Target, a resolvase-like protein from Amycolatopsis: MADNSYPDLCDLRDRLATLPLPKLAASKPPAVYGYVRTAVFDMAYADGCTDLLRDWSQREGWRLGGVFRDLGVLGSVLERPGFTGLLDVLRLPDSTAALVLTNRHLSDSNSVAAHLTQTIRRTGATLRVLADVIEANGVCEP

Starting design, a 79-residue minibinder: MPRPDYFELDGPIRDAKGRERKLRIRFERSGKDLLRLQFTFRANSGAVMSAQAEFDFDSEEEAYAVLEVLLRRYLKRLR

The predicted pose of the binder on its target:
């Protein structure tokens, strides 16, 4: 009796069926997906991060399928609905990589960021970090 | 009823360990040709968290395939 308090799954599924569902394009190039995390709820900053991910993808010639965002989520938090959605799409056969601007979007903690990186890699996708690419290309002094 | 620009799904879900959590999913058209999906749930710490995903309309077929995967995960967990 107590477990009957949540919505009927069949009813929810029926309501979702009212949305148009596209067919998967057989010849589209593989997609990359962006991820943004902010410690405070800041839409303007998140939008700026999204724009940078889009610009980076365009410069590289990658197809950006979408950007997942966790707003107001501290780097120590492991339960992240946006990150969970990212992992779900990275398991699709048409995906190849996750994109973040810096590792801080994963976490300010090196150990947590490394854990999340490995979680991404377990999907079969690679992780690309813009700050690492810039550092590798812009720091050629010795 | 005609298809609206948005709809919401409310309800508790069970995670993989059987713990009940509150989930709200809002799907809406955002901006020009973007589709936005919002998640809201209560973390183990008791904090209310939300996330967004935005999908480009130029990849609508893939965006809907993505949406189906995401919604099936959460709908499956309600059972």
């Amino acid at each position: 009796m107590a477990d009957n308090s949540y919505p009927d799954l069949c009813d929810l599924r029926d309501r979702l069926a009212t949305l148009p569902l596209p067919k998967l394009a057989a010849s589209k190039p593989p997609a990359v997906y962006g991820y943004v995390r902010t410690a405070v709820f800041d839409m303007a900053y998140a939008d700026g991060c999204t724009d940078l991910l889009r610009d980076w993808s365009q410069r590289e010639g990658w197809r950006l399928g979408g950007v997942f965002r966790d707003l107001g989520v501290l780097g120590s938090v492991l339960e992240r609905p946006g990150f969970t959605g990212l992992l779900d799409v990275l398991r699709l056969p048409d995906s190849t990589a996750a994109l973040v601007l810096t590792n801080r979007h994963l976490s300010d903690s090196n150990s947590v960021a490394a854990h999340l990186t490995q979680t991404i890699r377990r999907t079969g996708a690679t992780l690309r970090v813009l700050a690492d690419v810039i550092e590798a290309n812009g720091v050629c002094e010795p | 009823m005609p298809r609206p620009d948005y709809f919401e799904l409310d309800g508790p879900i069970r995670d993989a360990k059987g713990r009940e959590r509150k989930l709200r999913i809002r799907f809406e058209r955002s901006g020009k040709d973007l589709l936005r999906l919002q998640f809201t749930f209560r973390a183990n710490s008791g904090a209310v968290m939300s996330a967004q995903a935005e999908f480009d309309f130029d990849s609508e077929e893939e965006a809907y395939a993505v949406l189906e995967v995401l919604l099936r995960r959460y709908l499956k967990r309600l059972r």

The site centres on the target strand running from G66 to L71, the helical stretch from P81 to V89, and neighbouring loops. The binder begins with its fourth strand paired to that strand and its helix against target F68, G85, D88 and L92. Every structure and outcome here is a model's estimate, and nothing has been measured.

Each candidate is compared with the parent sequence, the best design so far. Replacements are always in the binder, and target residues are marked as such.

## Candidate 1

What does V69K+K76Y do in the binder's helix?

Result: It is predicted to bind worse, and the model cannot place it reliably. V69 lay against target D88 and L92, while K76 had no lasting partner. Lysine may suit the leucine poorly, though either replacement could be responsible.

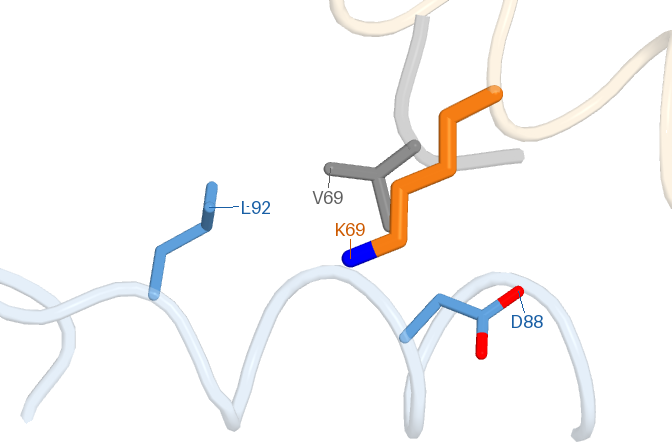
V69K beside target D88 and L92, with the old side chain gray, the new one orange and target residues blue. Dashes in these pictures mark polar contacts in a single prediction; a bond that most other predictions lack is treated as absent in the text.

## Candidate 2

How does D58L+L67N fare?

Result: Predicted binding is worse, with no dependable pose. Loop residue D58 only grazed target K28, and helix residue L67 had no steady partner, so the contacts do not explain the loss.

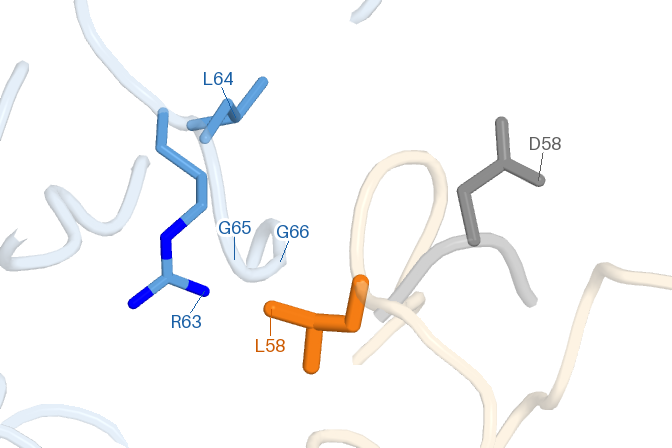
D58L, laid onto the parent's pose, near target R63 to G66.

## Candidate 3

What follows from R73N+L75V, both in the helix?

Result: It is predicted to bind about as well, although its placement is uncertain. R73 formed a salt bridge with target D88 but sat near the like-charged target R91, so losing its charge may cut both ways. L75 merely brushed target L9.

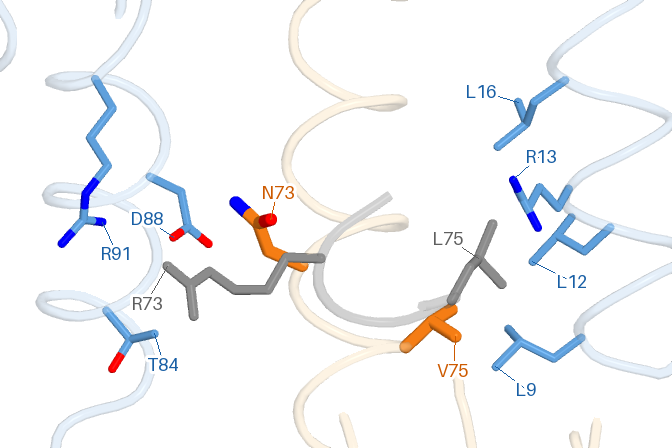
R73N+L75V with target residues including L9, D88 and R91.

## Candidate 4

What happens with R3N+N44K+E62K+L70K?

Result: The model expects worse binding and finds no convincing pose. N44 hydrogen-bonded to target E79, E62 paired with target R63, and R3 was peripheral. L70 rested on target F68 and G85, a nonpolar surface where lysine's charge could be costly.

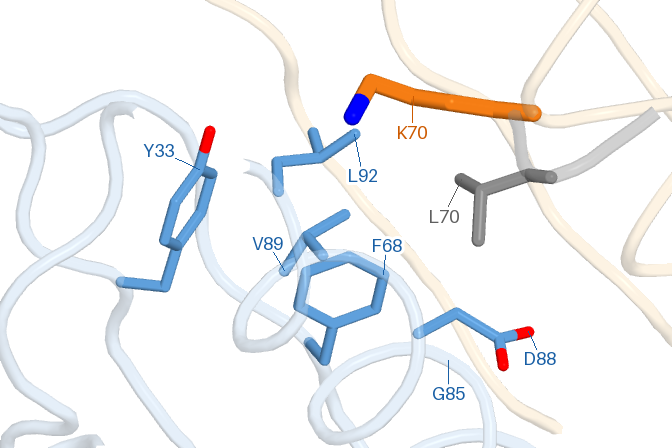
L70K among target Y33, F68, G85 and V89.

## Candidate 5

How does R21L+F27Y+A53P+F55L affect the binder's strands?

Result: This candidate is predicted to bind worse, and its pose is unresolved. R21 had a salt bridge to target E79, F27 skimmed target L19, and A53 and F55 lay against target F68. Proline lacks a backbone NH and may distort the pairing strand.

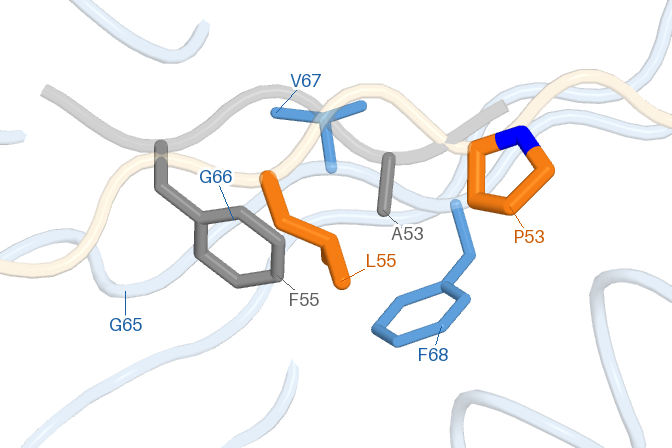
F55L+A53P alongside target G65 to F68.

## Candidate 6

What about A51K+Q52K+E61M+L71V?

Result: Binding is predicted to be worse, with no trustworthy placement. A51 sat against target P81, where lysine may not fit. Q52 hydrogen-bonded to target R69, which lysine could repel. Binder E61 and L71 had no steady partners.

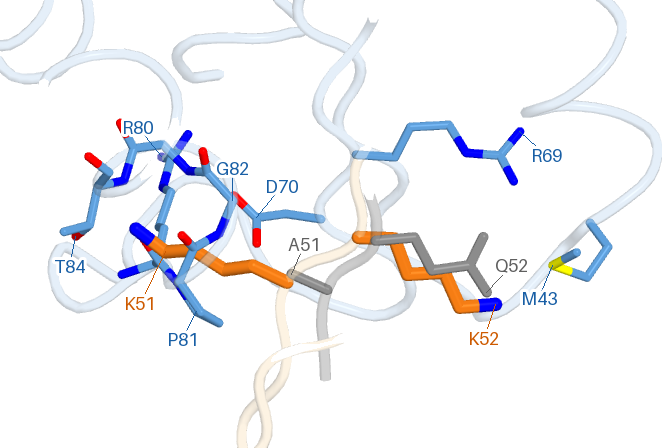
Q52K+A51K, laid onto the parent's pose, near target R69 and P81.

## Candidate 7

Where does S50I+V66I leave the design?

Result: Predicted binding is essentially unchanged, so the parent sequence stays. In a shifted pose, I50 leans on target F41 and forms a backbone hydrogen bond with target L71, both of which serine only brushed. Position 66 still just grazes target Y33, V89 and L92. The added contacts bring no clear gain.

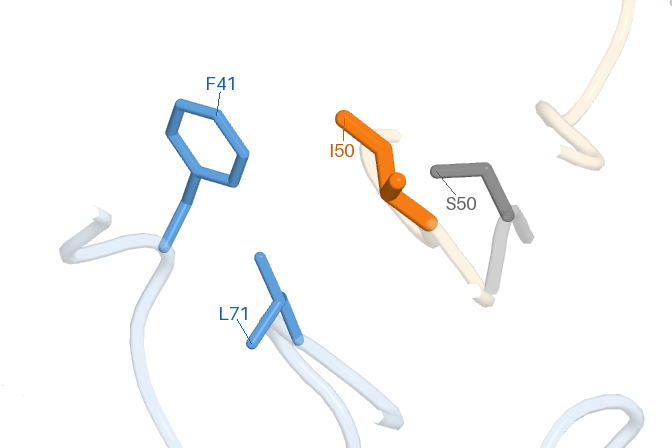
S50I with target F41 and L71.

## Candidate 8

What comes of V48I+Q52E+D58A+E60D, in and after the fourth strand?

Result: It is predicted to bind better and becomes the parent sequence. E52 keeps glutamine's backbone pairing with target R69 and turns a neutral hydrogen bond into a salt bridge, a plausible source of the gain. A58 now meets target R63, and S50 pairs its backbone with target L71. I48 and D60 have no steady partners.

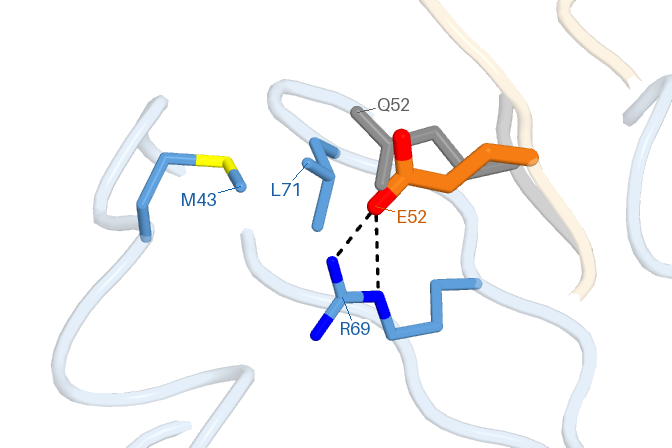
Q52E with target M43, R69 and L71.

## Candidate 9

How does K17M+E54K+E62K+A65I compare?

Result: Predicted binding is far worse, and the pose becomes unreliable. E54 paired its backbone with target V67, and E62 formed a salt bridge with target R63. K17 and A65 made only glancing contact. Reversing two charges together may disfavour this arginine-bearing edge, but no replacement is isolated.

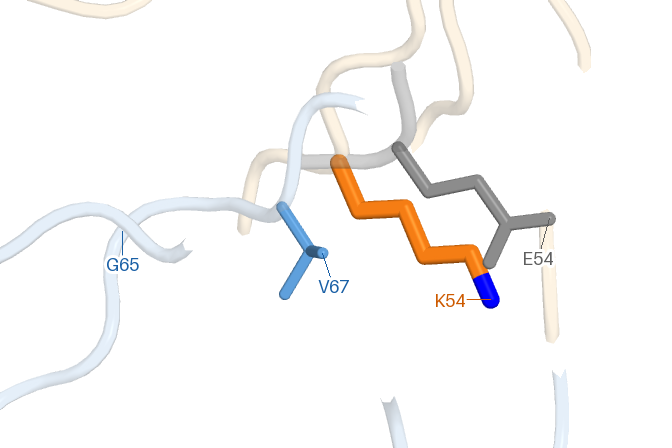
E54K, laid onto the parent's pose, beside target G65 and V67.

## Candidate 10

What does F41T+E52D+E62S+L70N change?

Result: It is predicted to bind far worse, without a credible pose. Binder F41 covered target P81, and L70 covered target F68, G85 and V89, so both become polar at nonpolar surfaces. Aspartate at 52 keeps the charge but may reach target R69 less easily. Serine at 62 cannot form a salt bridge with target R63.

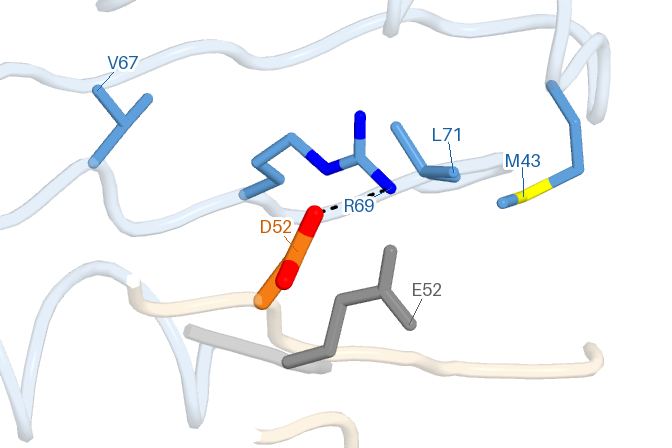
E52D near target V67, R69 and L71.

## Candidate 11

What is the effect of S50V+F55A in the fourth strand?

Result: The model predicts far worse binding and cannot settle on a pose. F55 lay against target Y33 and F68, and alanine probably leaves a gap there. S50 contacted target F41 and L71, and valine's branched shape could also play a part.

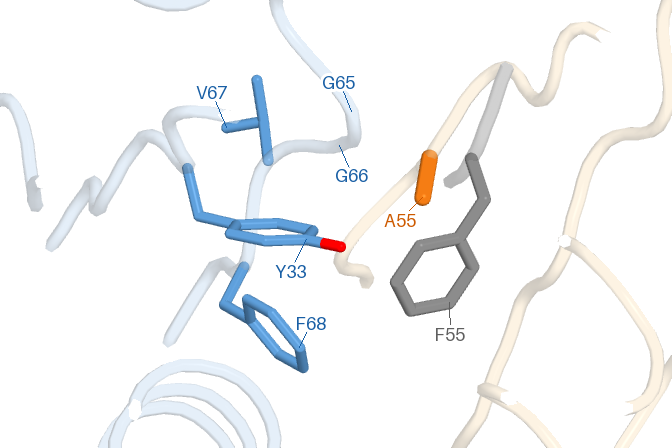
F55A, laid onto the parent's pose, near target Y33 and F68.

## Candidate 12

What does S50R+E54L do in the same strand?

Result: Binding is predicted to be better, and this becomes the parent sequence. R50 keeps serine's contact with target F41 and backbone bond to target L71, and now also lies along the L71 residue. Its long carbon stem may be what helps. L54 retains the backbone pairing with target V67.

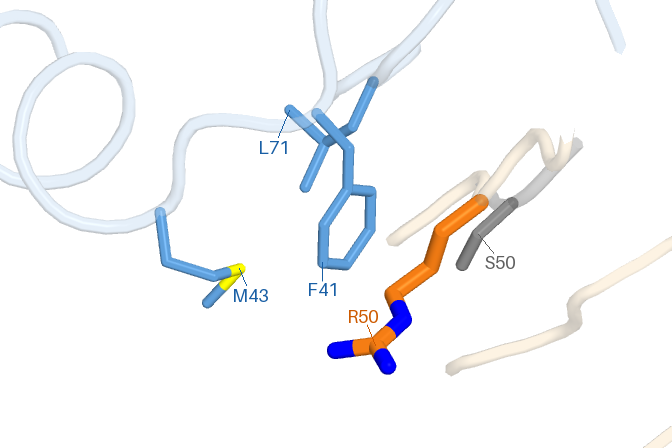
S50R with target F41, M43 and L71.

## Candidate 13

How does R50H+E52S+A58S+L70Q turn out?

Result: Far worse binding is predicted, with the pose in doubt. Histidine lacks the long stem that met target F41 and L71, and S52 cannot form a salt bridge with target R69. Q70 brings a polar group to the position facing target F68, while A58 had rested on target K28. The loss may be shared.

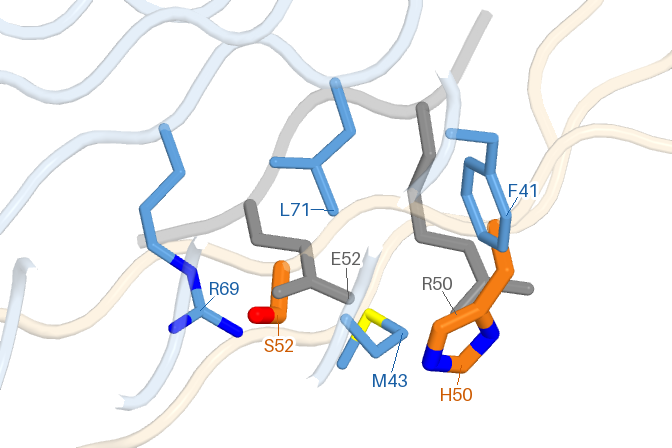
E52S+R50H, laid onto the parent's pose, near target F41, R69 and L71.

## Candidate 14

What follows from M49T+D56R, at opposite ends of the fourth strand?

Result: It is predicted to bind worse. The pose shifts, and T49 only skims target V73, which methionine lay against. R56 keeps the backbone bond to target G65 but reverses the charge. Either replacement could account for the decline.

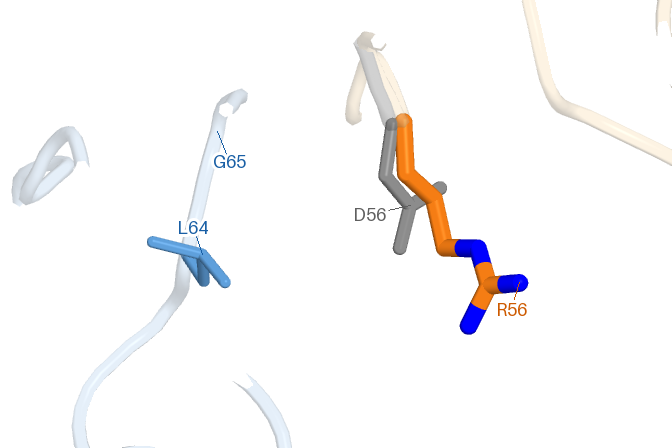
D56R beside target L64 and G65.

## Candidate 15

What happens with M49T+F55L+V66I+Y74W?

Result: This one is predicted to bind far better and becomes the parent sequence. I66 settles against target V89, which valine only grazed, and binder F27 gains contact with target L16. Yet T49 loosens on target V73, L55 touches target F68 only lightly, and W74 has no steady partner.

The contacts do not explain so large a gain, and V66I brought no improvement in candidate 7. Since M49T is tolerated here, D56R looks the likelier problem in candidate 14.

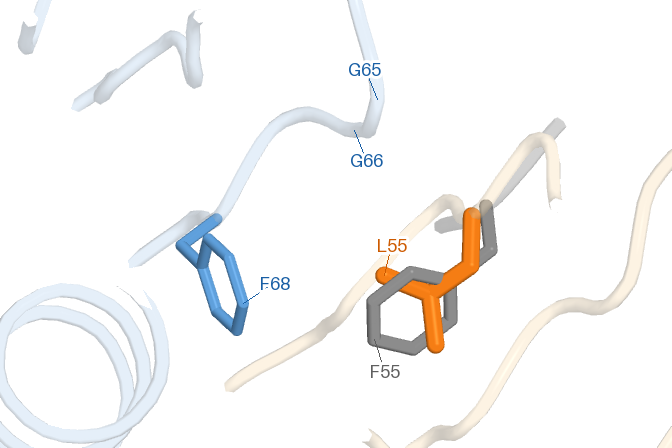
F55L near target G65, G66 and F68, with the old binder laid onto the new pose.

## Candidate 16

How does F7I+E8G+L55I+L67E fare?

Result: Predicted binding is far worse. The pose shifts, and I7 loses phenylalanine's contacts with target L12, R15, L16 and L19. E67 and binder F27 also leave target L16, and G8 gives up a light touch on target R15. I55 does sit against target F68, but apparently cannot offset the lost packing.

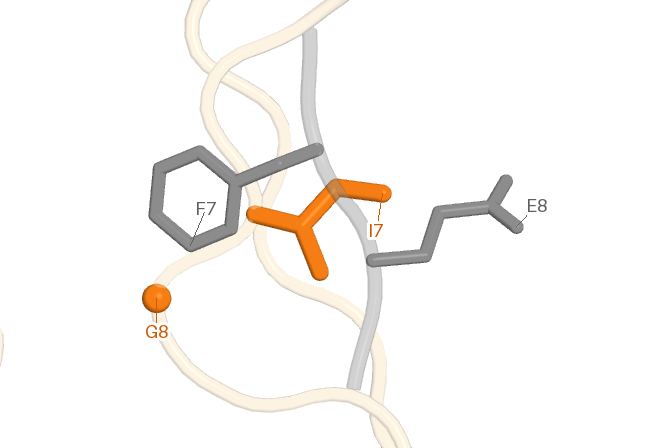
F7I+E8G, with the old binder laid onto the new pose and no target residue close enough to draw.

## Candidate 17

What about E8D+R73I?

Result: It is predicted to bind far worse. I73 loses the salt bridge to target D88 and keeps only a faint contact with target T84. D8 slips away from target R15, and binder F7 leaves target L12. The salt bridge may matter here, although R73N+L75V made little difference in the starting design.

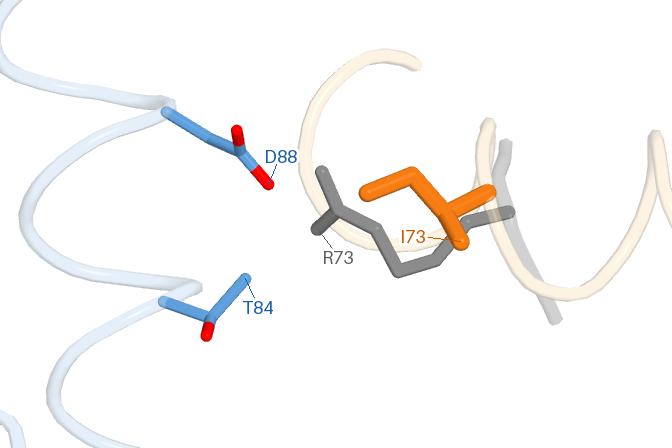
R73I with target T84 and D88.

## Candidate 18

Where does A43D+E62K lead?

Result: The model expects better binding, making this the parent sequence. K62 gives up the salt bridge to target R63 and just reaches target D94, while D43 has no steady partner. As the pose shifts, D60 hydrogen-bonds to target Y33 despite nearing the like-charged target D94. T49 closes on target V73, and F7 withdraws from target L12, R15 and L16.

The gain may come from this repositioning. E62K also appeared in candidates 4 and 9, so its effect may depend on the accompanying replacements.

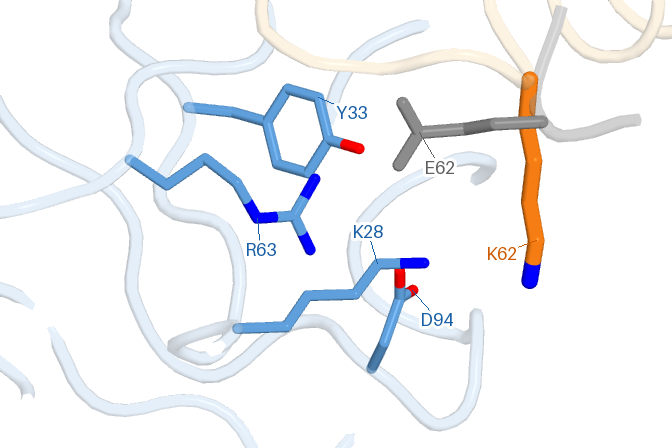
E62K with target K28, Y33, R63 and D94.

## Candidate 19

What does R50Q+D56R do?

Result: It is predicted to bind worse. Q50 keeps target F41 and the backbone bond to target L71 but no longer lies along that leucine. R56 comes near target R54, suggesting repulsion. Binder F41 leaves target P81 and D60 loses target Y33, while new contacts from T49 to target G72 and W74 to target P81 seem not to compensate.

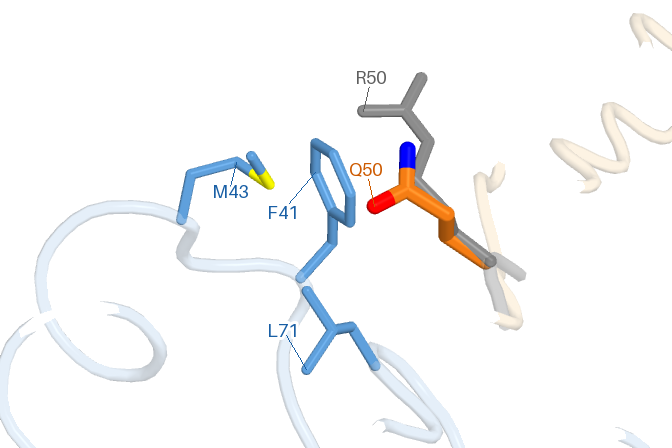
R50Q with target F41, M43 and L71.

## What this target wants

The best design is candidate 18, which is predicted to bind far better than the start, with a confidently modelled interface. It carries A43D+V48I+M49T+S50R+Q52E+E54L+F55L+D58A+E60D+E62K+V66I+Y74W.

Final sequence: MPRPDYFELDGPIRDAKGRERKLRIRFERSGKDLLRLQFTFRDNSGAITRAEALLDFASDEKAYAILEVLLRRWLKRLR

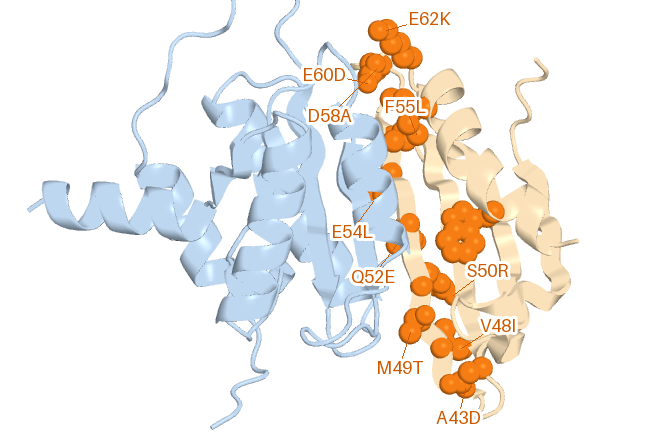
The final complex, with the target pale blue, the binder pale orange and side chains that differ from the start as orange spheres.

The predictions favor an intact edge strand, with binder positions 50, 52, 54 and 56 pairing their backbones to target L71, R69, V67 and G65. They favor a long side chain such as arginine at 50, reaching target F41 and L71, and glutamate at 52, opposite target R69. Leucine suits 54, and aspartate is preferred to arginine at 56.

They also favor nonpolar cover for target F68 from binder A53, L55 and L70, for target P81 from binder F41, A51 and W74, and for target V89 and L92 from binder I66. At the rim, binder R73 pairs with target D88, D60 with target R63, and E61 with target K28.

The predictions argue against polar or charged residues at 70, proline in the pairing strand, lysine at 51 or 52, a shorter side chain at 52, alanine at 55 and isoleucine at 73. Every candidate combined replacements, so these preferences remain inferences.